Engineer: A lone tryptophan sits among arginines at this site on a phage head-tail joining protein from Rosistilla. The target sequence is: MKSKRRIGRLRHRVTIKRRSIEYDEVGQVTETYTDVKTVAAAIDTYGGKNLAQQGVADASLIVTIRHLAGLTPYDLLACRGETLYIGAIIDPDPDHPRRWLEVYCSKEPFENVED

The starting design, a 93-residue helical minibinder, is: PSRRERARMIAEEMIRLARMLENGNLSEEERKRVARRLAELAIELVRVAGMEDDPYMRGAVRDLEEALEEDDEEDQEFLARFIVEQYLIEQAQ

Predicted starting complex, target first:
């Protein structure tokens, strides 16, 4: 049972930005983001090899937060004026589901995400 | 002291204890004692600060009580750190 020591450094403040899609009368899409909640978070950097094993090869950060419902990869995280793009959201502890989330993030939009 | 002052004093003690765990020269037994104390203070902080009605904080307290019952010192520490850090975020708003 290896320590989850990175969680113990919950010193960062991360704001969850919820994506909302609206269509105008001619069908044009407008995206807006609203602030949902600011939460305590731990942020760690990771080598690309380990992130590739989680299926998010372009991610460079793991943001650990207390579990909350409704977070999706279409949402954004904001930390100290920077936008973090979400690649994957993992519940890391099978013995205690819904206790924590690990959010694999990049400072750049992920390639080939749009269509 | 007022409830606000008591909450701040509890939070300050929790931060001190968390730093002891970070700085790392504690024996295994000392780490367990500090983690348990940190968890107990976190539960008291939620009560004194009047945050018991916040579902996010209530869920954290429930999980922390479970971690105490299981002698899970890592999650005692981590959930307690979440509680004090989230309390500080909410005081700043």

Analyst: Every structure and binding effect here is computed, not measured. The binder's helices 3 and 4 lie against target strands and loops, including that tryptophan, W100. Each design is compared with the reference, the best so far, which is initially the starting sequence.

Engineer: Would a binder with E74->P, F82->K and Q93->V be preferred over the reference?

Analyst: No, the reference is predicted to bind far better, and the variant has no reliable placement. Binder E74 and Q93 only graze the target, but F82 rests on target A40 and R66. Lysine may be repelled by that arginine, and proline may disturb helix 4.

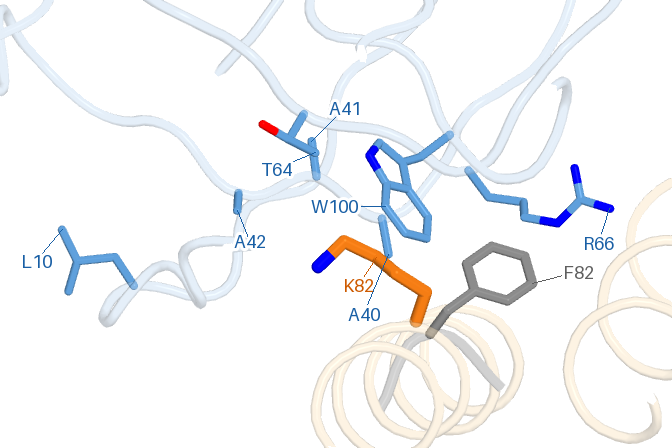
F82->K near target A40, R66 and W100, with the old side chain gray, the new one orange and target residues blue. Here and below, any dashes link polar atoms that lie close in one sampled model; the text goes by what most predictions agree on, which may be fewer bonds.

Engineer: Is D75->H with F78->N and E85->M an improvement?

Analyst: No, a predicted step backward. Binder H75 hydrogen-bonds to target R99, but the aspartate's salt bridges to K4 and R99 are gone, as is E85's to target R13. Where F78 covers target K4, R5, I7 and W100, the smaller asparagine reaches only I7. Lost charge pairing and lost packing may both count.

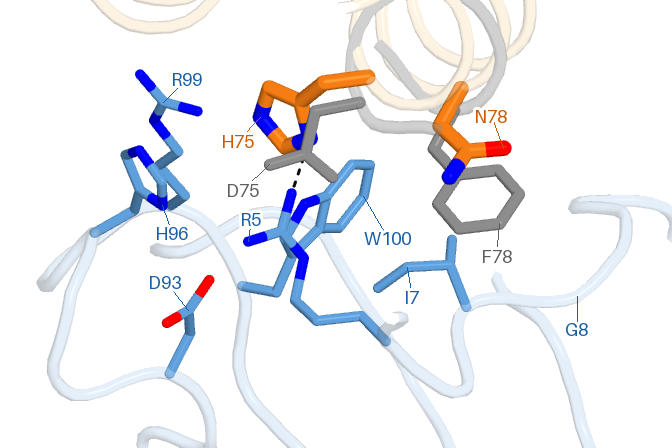
D75->H and F78->N near target I7, R99 and W100.

Engineer: Are A60->M, F82->E and E85->I tolerated without loss of affinity?

Analyst: No, predicted affinity falls sharply. Binder M60 gains packing against target R66, but E82 trades the phenylalanine's contacts with target A40 and R66 for L10, and I85 cannot form a salt bridge with target R13. Helix 3 also loses hydrogen bonds to target R66 and H96.

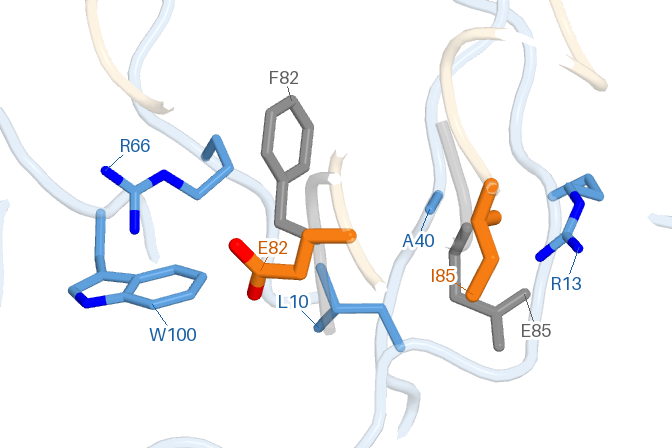
F82->E and E85->I near target L10, R13, A40 and R66.

Engineer: Would R19->L, Y56->P and E66->G engage the target better?

Analyst: No, the prediction strongly favors the reference and finds no convincing complex. Replacing binder R19 removes a positive charge near target R11, but the design gives up Y56's ring against target K37, V39, R66 and L68, and E66's salt bridge to target R99. Proline and glycine may also weaken helix 3.

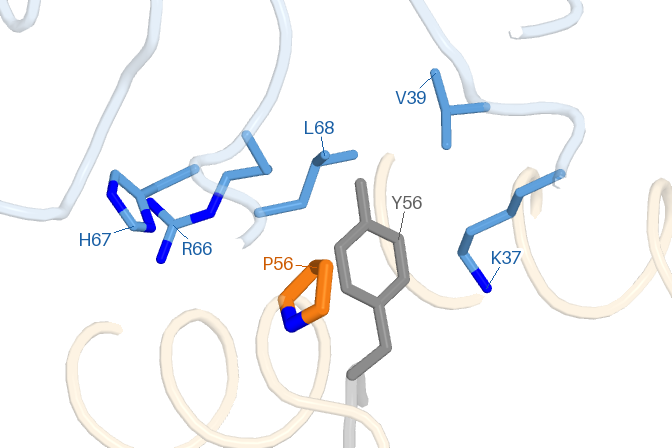
Y56->P near target K37, V39, R66 and L68.

Engineer: Do Y56->W, E77->A and L88->P improve on the reference?

Analyst: No, they are a large predicted setback, with the binding position unresolved. Binder E77 and L88 have little target contact to lose. Tryptophan may fit poorly in Y56's place, or proline, lacking a backbone NH, may break helix 4.

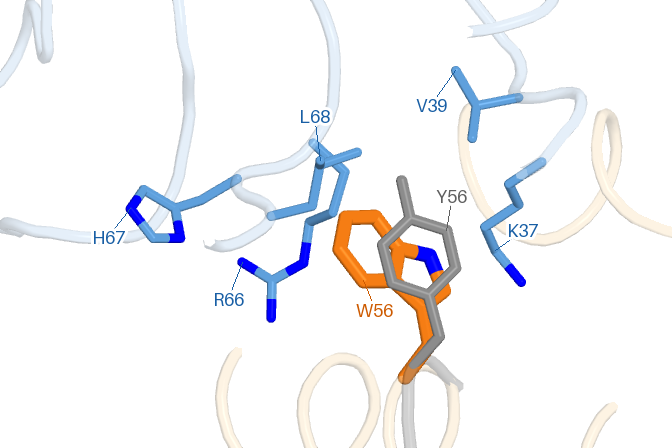
Y56->W laid onto the reference pose, near target K37, V39, R66 and L68.

Engineer: Does affinity survive A60->V, E77->I and F78->L?

Analyst: No, much of it is predicted to go, and no dependable pose emerges. Binder A60 and E77 are marginal contacts, though their beta-branched replacements suit helices less well. Leucine may also fail to cover the patch around target I7 and W100 as F78's ring does.

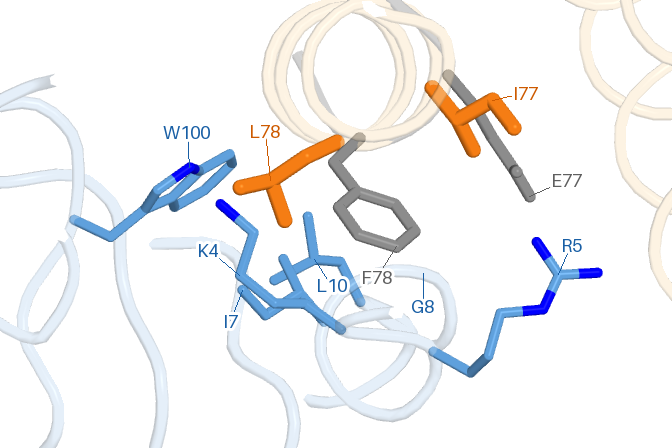
F78->L and E77->I laid onto the reference pose, near target R5, I7 and W100.

Engineer: Would G59->E, F78->E and A92->S be preferred?

Analyst: No, the reference is expected to bind much better, and the variant's docking is uncertain. Binder A92 has no lasting contact, but G59 sits close enough for its backbone to hydrogen-bond to target R66, so a side chain might crowd it. E78 would put a charge against greasy target I7 and W100.

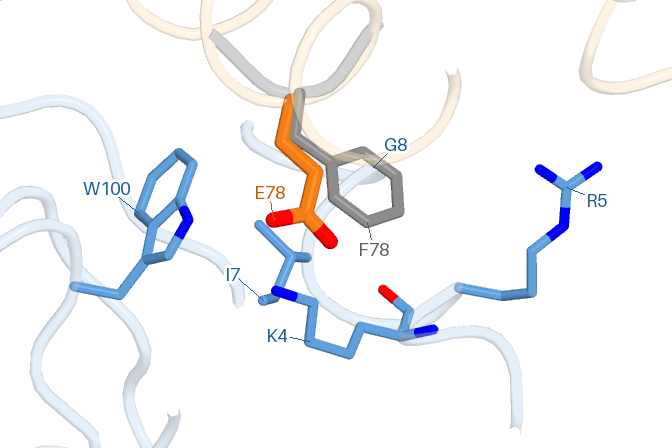
F78->E laid onto the reference pose, near target K4, I7 and W100.

Engineer: Is E22->D with R31->I and Q86->F a step forward?

Analyst: No, a long step back in the prediction, and the binder docks differently. Binder Q86 hydrogen-bonds to the backbone of target T38 and A40, which phenylalanine cannot do; F86 lies on target R66, R99 and W100 instead. Binder positions 22 and 31 keep no stable contact.

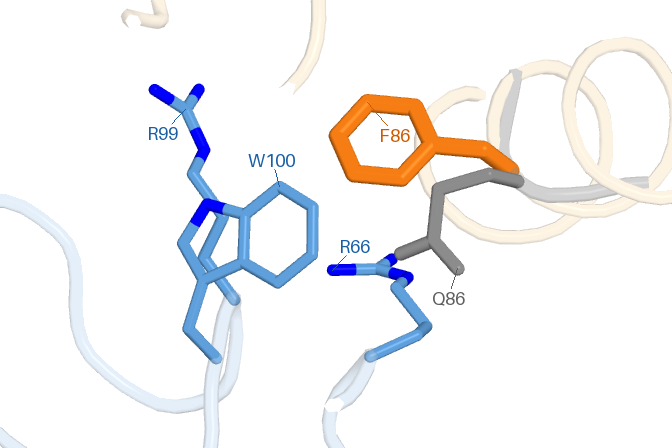
Q86->F near target R66, R99 and W100, with the old binder laid onto the new pose.

Engineer: Are E74->K, F82->D and I89->V tolerated?

Analyst: No, modelled affinity drops steeply and the binder shifts. Binder I89 spans target R13, T38, V39 and A40, while the shorter valine keeps only R13 and T38. D82 exchanges target A40 for L10, and K74 is out of contact. Binder G59's hydrogen bond to target R66 and D75's salt bridge to target K4 also disappear.

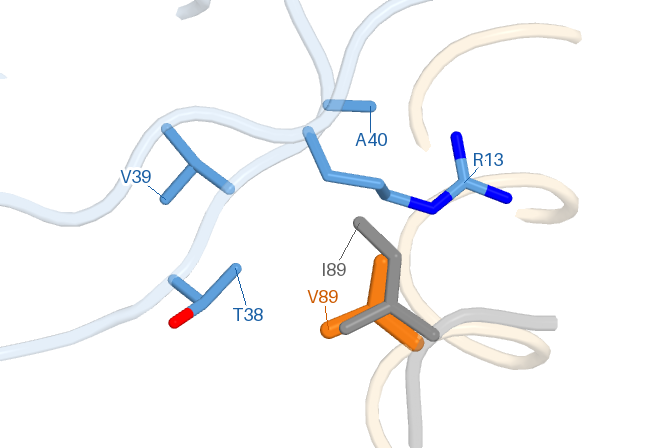
I89->V near target R13, T38, V39 and A40.

Engineer: Would E66->L, E70->V and F82->R bind better than the reference?

Analyst: No, far worse by prediction, with no trustworthy arrangement. The binder loses E66's salt bridge to target R99 and E70's hydrogen bond to target H96. Removing those acids while adding an arginine probably suits this positively charged site badly.

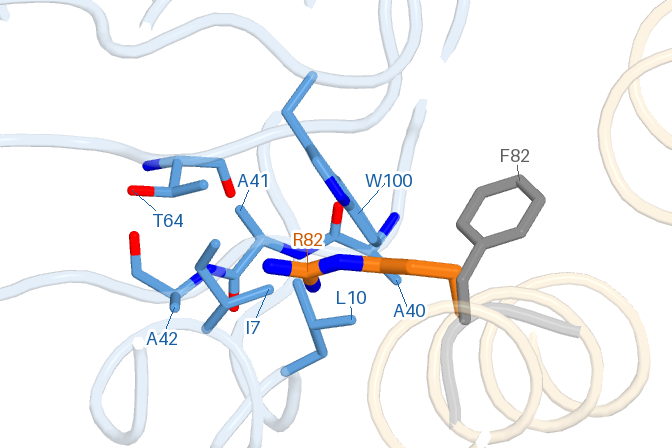
F82->R laid onto the reference pose, near target L10, A40 and W100.

Engineer: Is D75->E with E85->M and A92->S an improvement?

Analyst: Yes, a predicted improvement, and it becomes the reference. Binder E75, longer than aspartate, keeps the salt bridge to target R99 and hydrogen-bonds to W100. It gives up target K4 but also escapes the like charge of target D93. Binder M85 packs against target R11 and A40, and though the salt bridge to target R13 goes, S92 hydrogen-bonds there. E85->M and A92->S each appear in a weaker design too, so the credit stays with the combination.

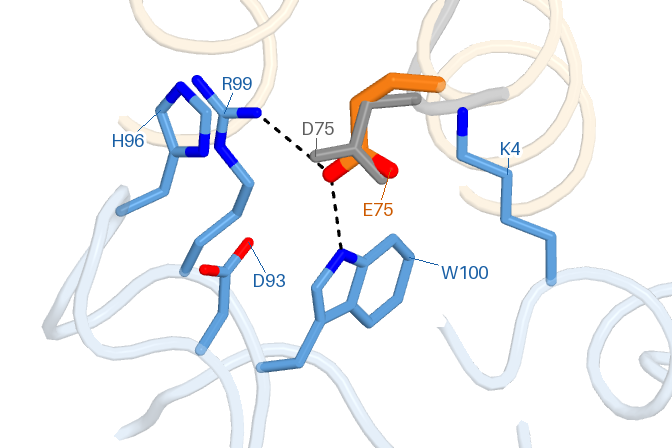
D75->E near target K4, D93, R99 and W100.

Engineer: Can this reference take F78->L, L79->Y and E90->L without losing affinity?

Analyst: No, the computed loss is large. Binder L78 keeps target I7 and W100 but loses K4, and Y79 keeps target W100 but loses R66. L90 drops a salt bridge to target K37. Binder E75's hydrogen bond to W100 also goes, suggesting the fit around the tryptophan is easily upset.

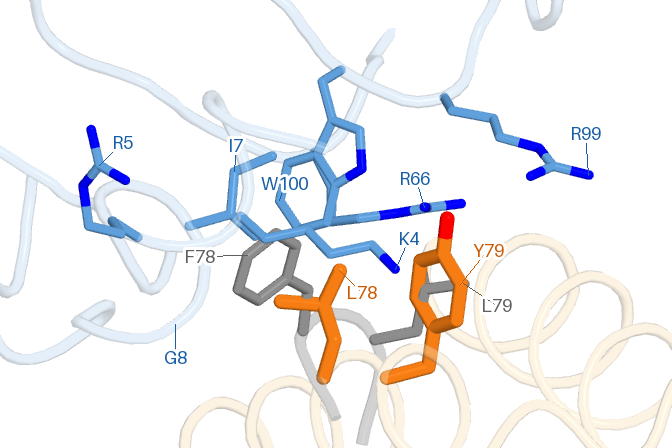
F78->L and L79->Y near target K4, I7, R66 and W100.

Engineer: Would G59->E, Q86->W and I89->E be preferred?

Analyst: No, the reference is predicted to be far stronger, and the variant cannot be placed with confidence. Binder Q86 and I89 together hold the target strand from T38 to A40, by hydrogen bonding and nonpolar packing. A bulky ring and a charge probably replace neither, and E59 may crowd target R66.

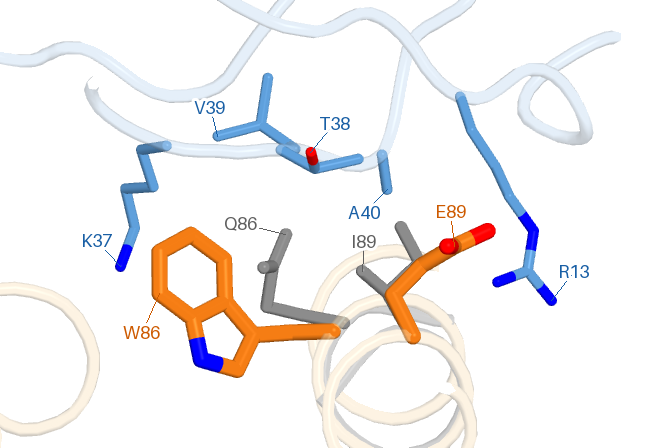
Q86->W and I89->E laid onto the reference pose, near target R13, T38, V39 and A40.

Engineer: Do G59->Q, F82->A and L88->P make an improvement?

Analyst: No, a major predicted decline. Binder Q59 lacks the glycine's backbone hydrogen bond to target R66, and D63 loses its salt bridge there, although Y56 gains hydrogen bonding to it. Binder A82 keeps target R66 but not A40 or W100. P88, like the leucine, only brushes target R13, yet may strain helix 4.

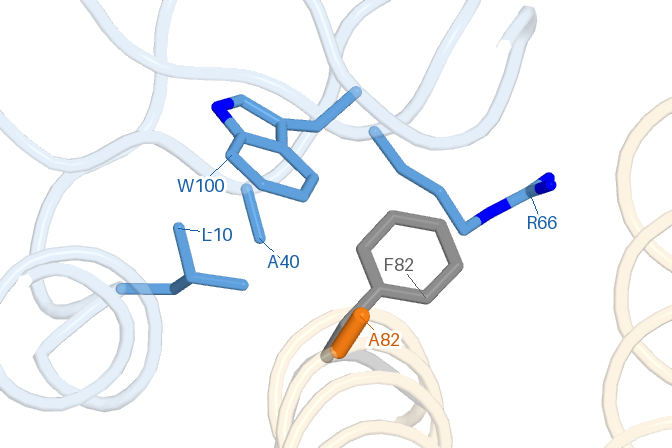
F82->A near target A40, R66 and W100.

Engineer: Are F78->Y, R81->Q and F82->A tolerated?

Analyst: Yes, predicted affinity even improves, making this the reference. Binder Y78 lies against target R6, L10 and W100, where phenylalanine meets K4, I7 and W100. Q81 sheds a positive charge and turns glancing contact into packing on target I7, G8 and L10, with a hydrogen bond to G8's backbone. A82 touches target R66 and W100, so a ring is not essential there. Binder A18 and R31 also gain packing on target I7 and R5, respectively. Perhaps the smaller residues let this target loop settle closer, but no mutation is isolated.

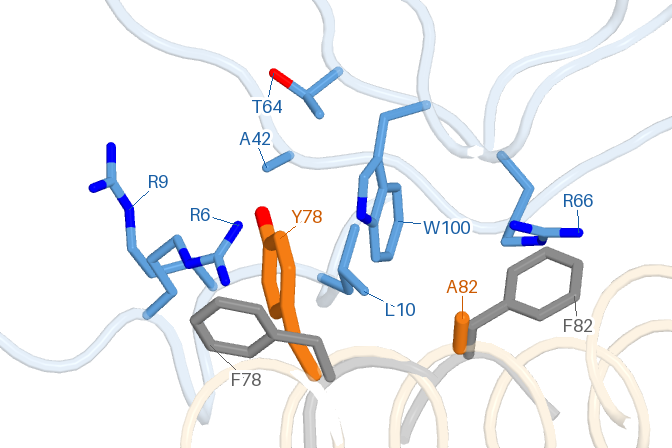
F78->Y and F82->A near target R6, L10, R66 and W100.

Engineer: Would L26->W, E74->H and E75->Y engage the target better?

Analyst: No, the reference wins by a wide predicted margin, and the variant has no credible docking. Binder L26 and E74 contribute little contact, but E75 now bridges target R6 and R99 while hydrogen-bonding to W100. Tyrosine cannot supply that negative charge, a plausible reason for the loss.

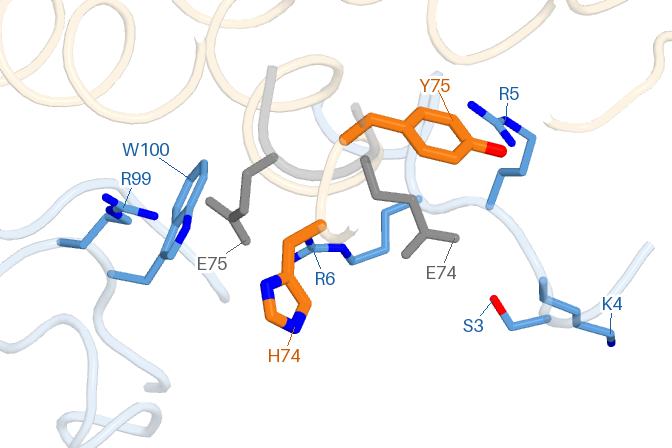
E75->Y and E74->H laid onto the reference pose, near target R6, R99 and W100.

Engineer: Is A18->G with E66->R and Q86->M an improvement?

Analyst: No, it is expected to bind much more weakly. Binder G18 nearly loses target I7, and the arginine at binder position 66 replaces a salt bridge to target R99 with a like charge. M86 keeps the glutamine's packing on target V39 but none of its hydrogen bonds to the strand backbone.

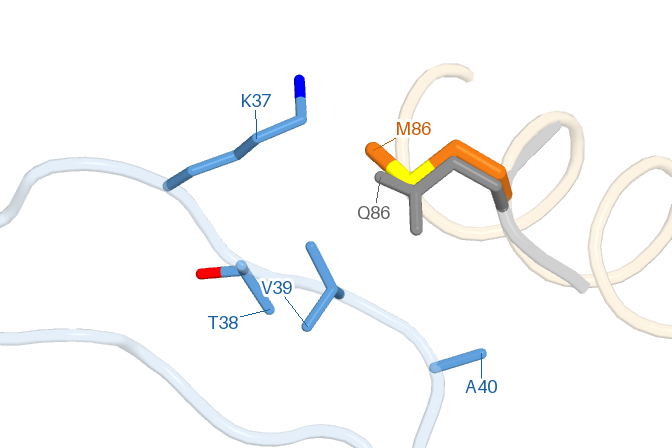
Q86->M near target T38, V39 and A40.

Engineer: Is affinity retained with E22->Q, L38->F and Q86->R?

Analyst: No, it is predicted to fall heavily, with no well-defined complex. Binder E22 now rests on target I7 and G8 and forms a salt bridge with R11, which neutral glutamine cannot. R86 would bring a positive charge near target K37. Binder L38 only skims target I7, so contacts say little about F38.

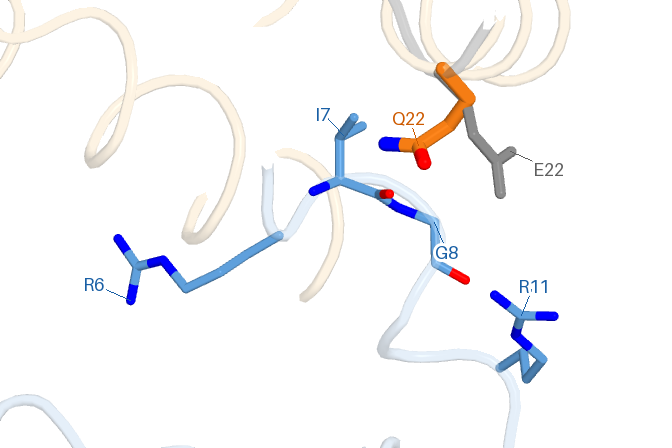
E22->Q laid onto the reference pose, near target I7, G8 and R11.

Engineer: Would E70->K, Y78->A and Q86->L be preferred?

Analyst: No, the reference is modelled to bind far better. Binder K70 loses the glutamate's hydrogen bond to target H96. A78 keeps target W100 but leaves R6 and L10, and L86 cannot hydrogen-bond to the target strand. Binder A18 and R31 also lose their packing on the target's N-terminal loop.

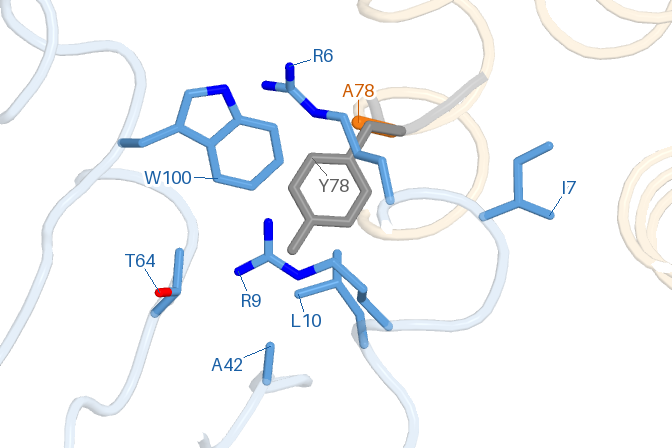
Y78->A near target R6, L10 and W100.

Engineer: Which design is best overall?

Analyst: The one carrying D75->E, F78->Y, R81->Q, F82->A, E85->M and A92->S. It is predicted to bind far better than the start, with a confidently modelled interface. Its sequence is: PSRRERARMIAEEMIRLARMLENGNLSEEERKRVARRLAELAIELVRVAGMEDDPYMRGAVRDLEEALEEDDEEEQEYLAQAIVMQYLIEQSQ

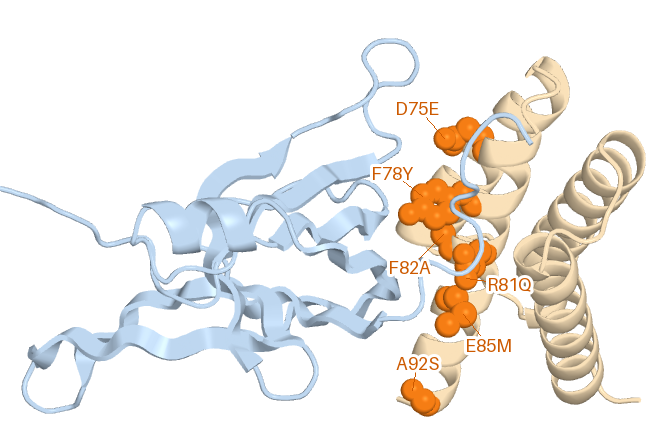
The whole final complex, with the target pale blue, the binder pale orange and side chains differing from the start as orange spheres.

Engineer: What does this target want from a binder?

Analyst: The predictions favor acids facing its basic residues: binder E22 to target R11, D63 to R66, E66 to R99, E75 to R6 and R99, and E90 to K37, with E70 hydrogen-bonding to H96. Around target W100 and the N-terminal loop, they favor an aromatic ring at binder 78, leucine at 79 and, together with Y78, glutamine at 81 and alanine at 82.

Along the target strand from T38 to A40, they favor binder Q86 for backbone hydrogen bonds and I89 for packing, with S92 reaching target R13. Beside target R66, they favor binder Y56 and the close approach of G59.

They disfavor prolines within helices, charges at binder 82, nonaromatic residues at 78, replacing Q86, and turning interface acids basic. Because the mutations come in groups, each preference remains an inference.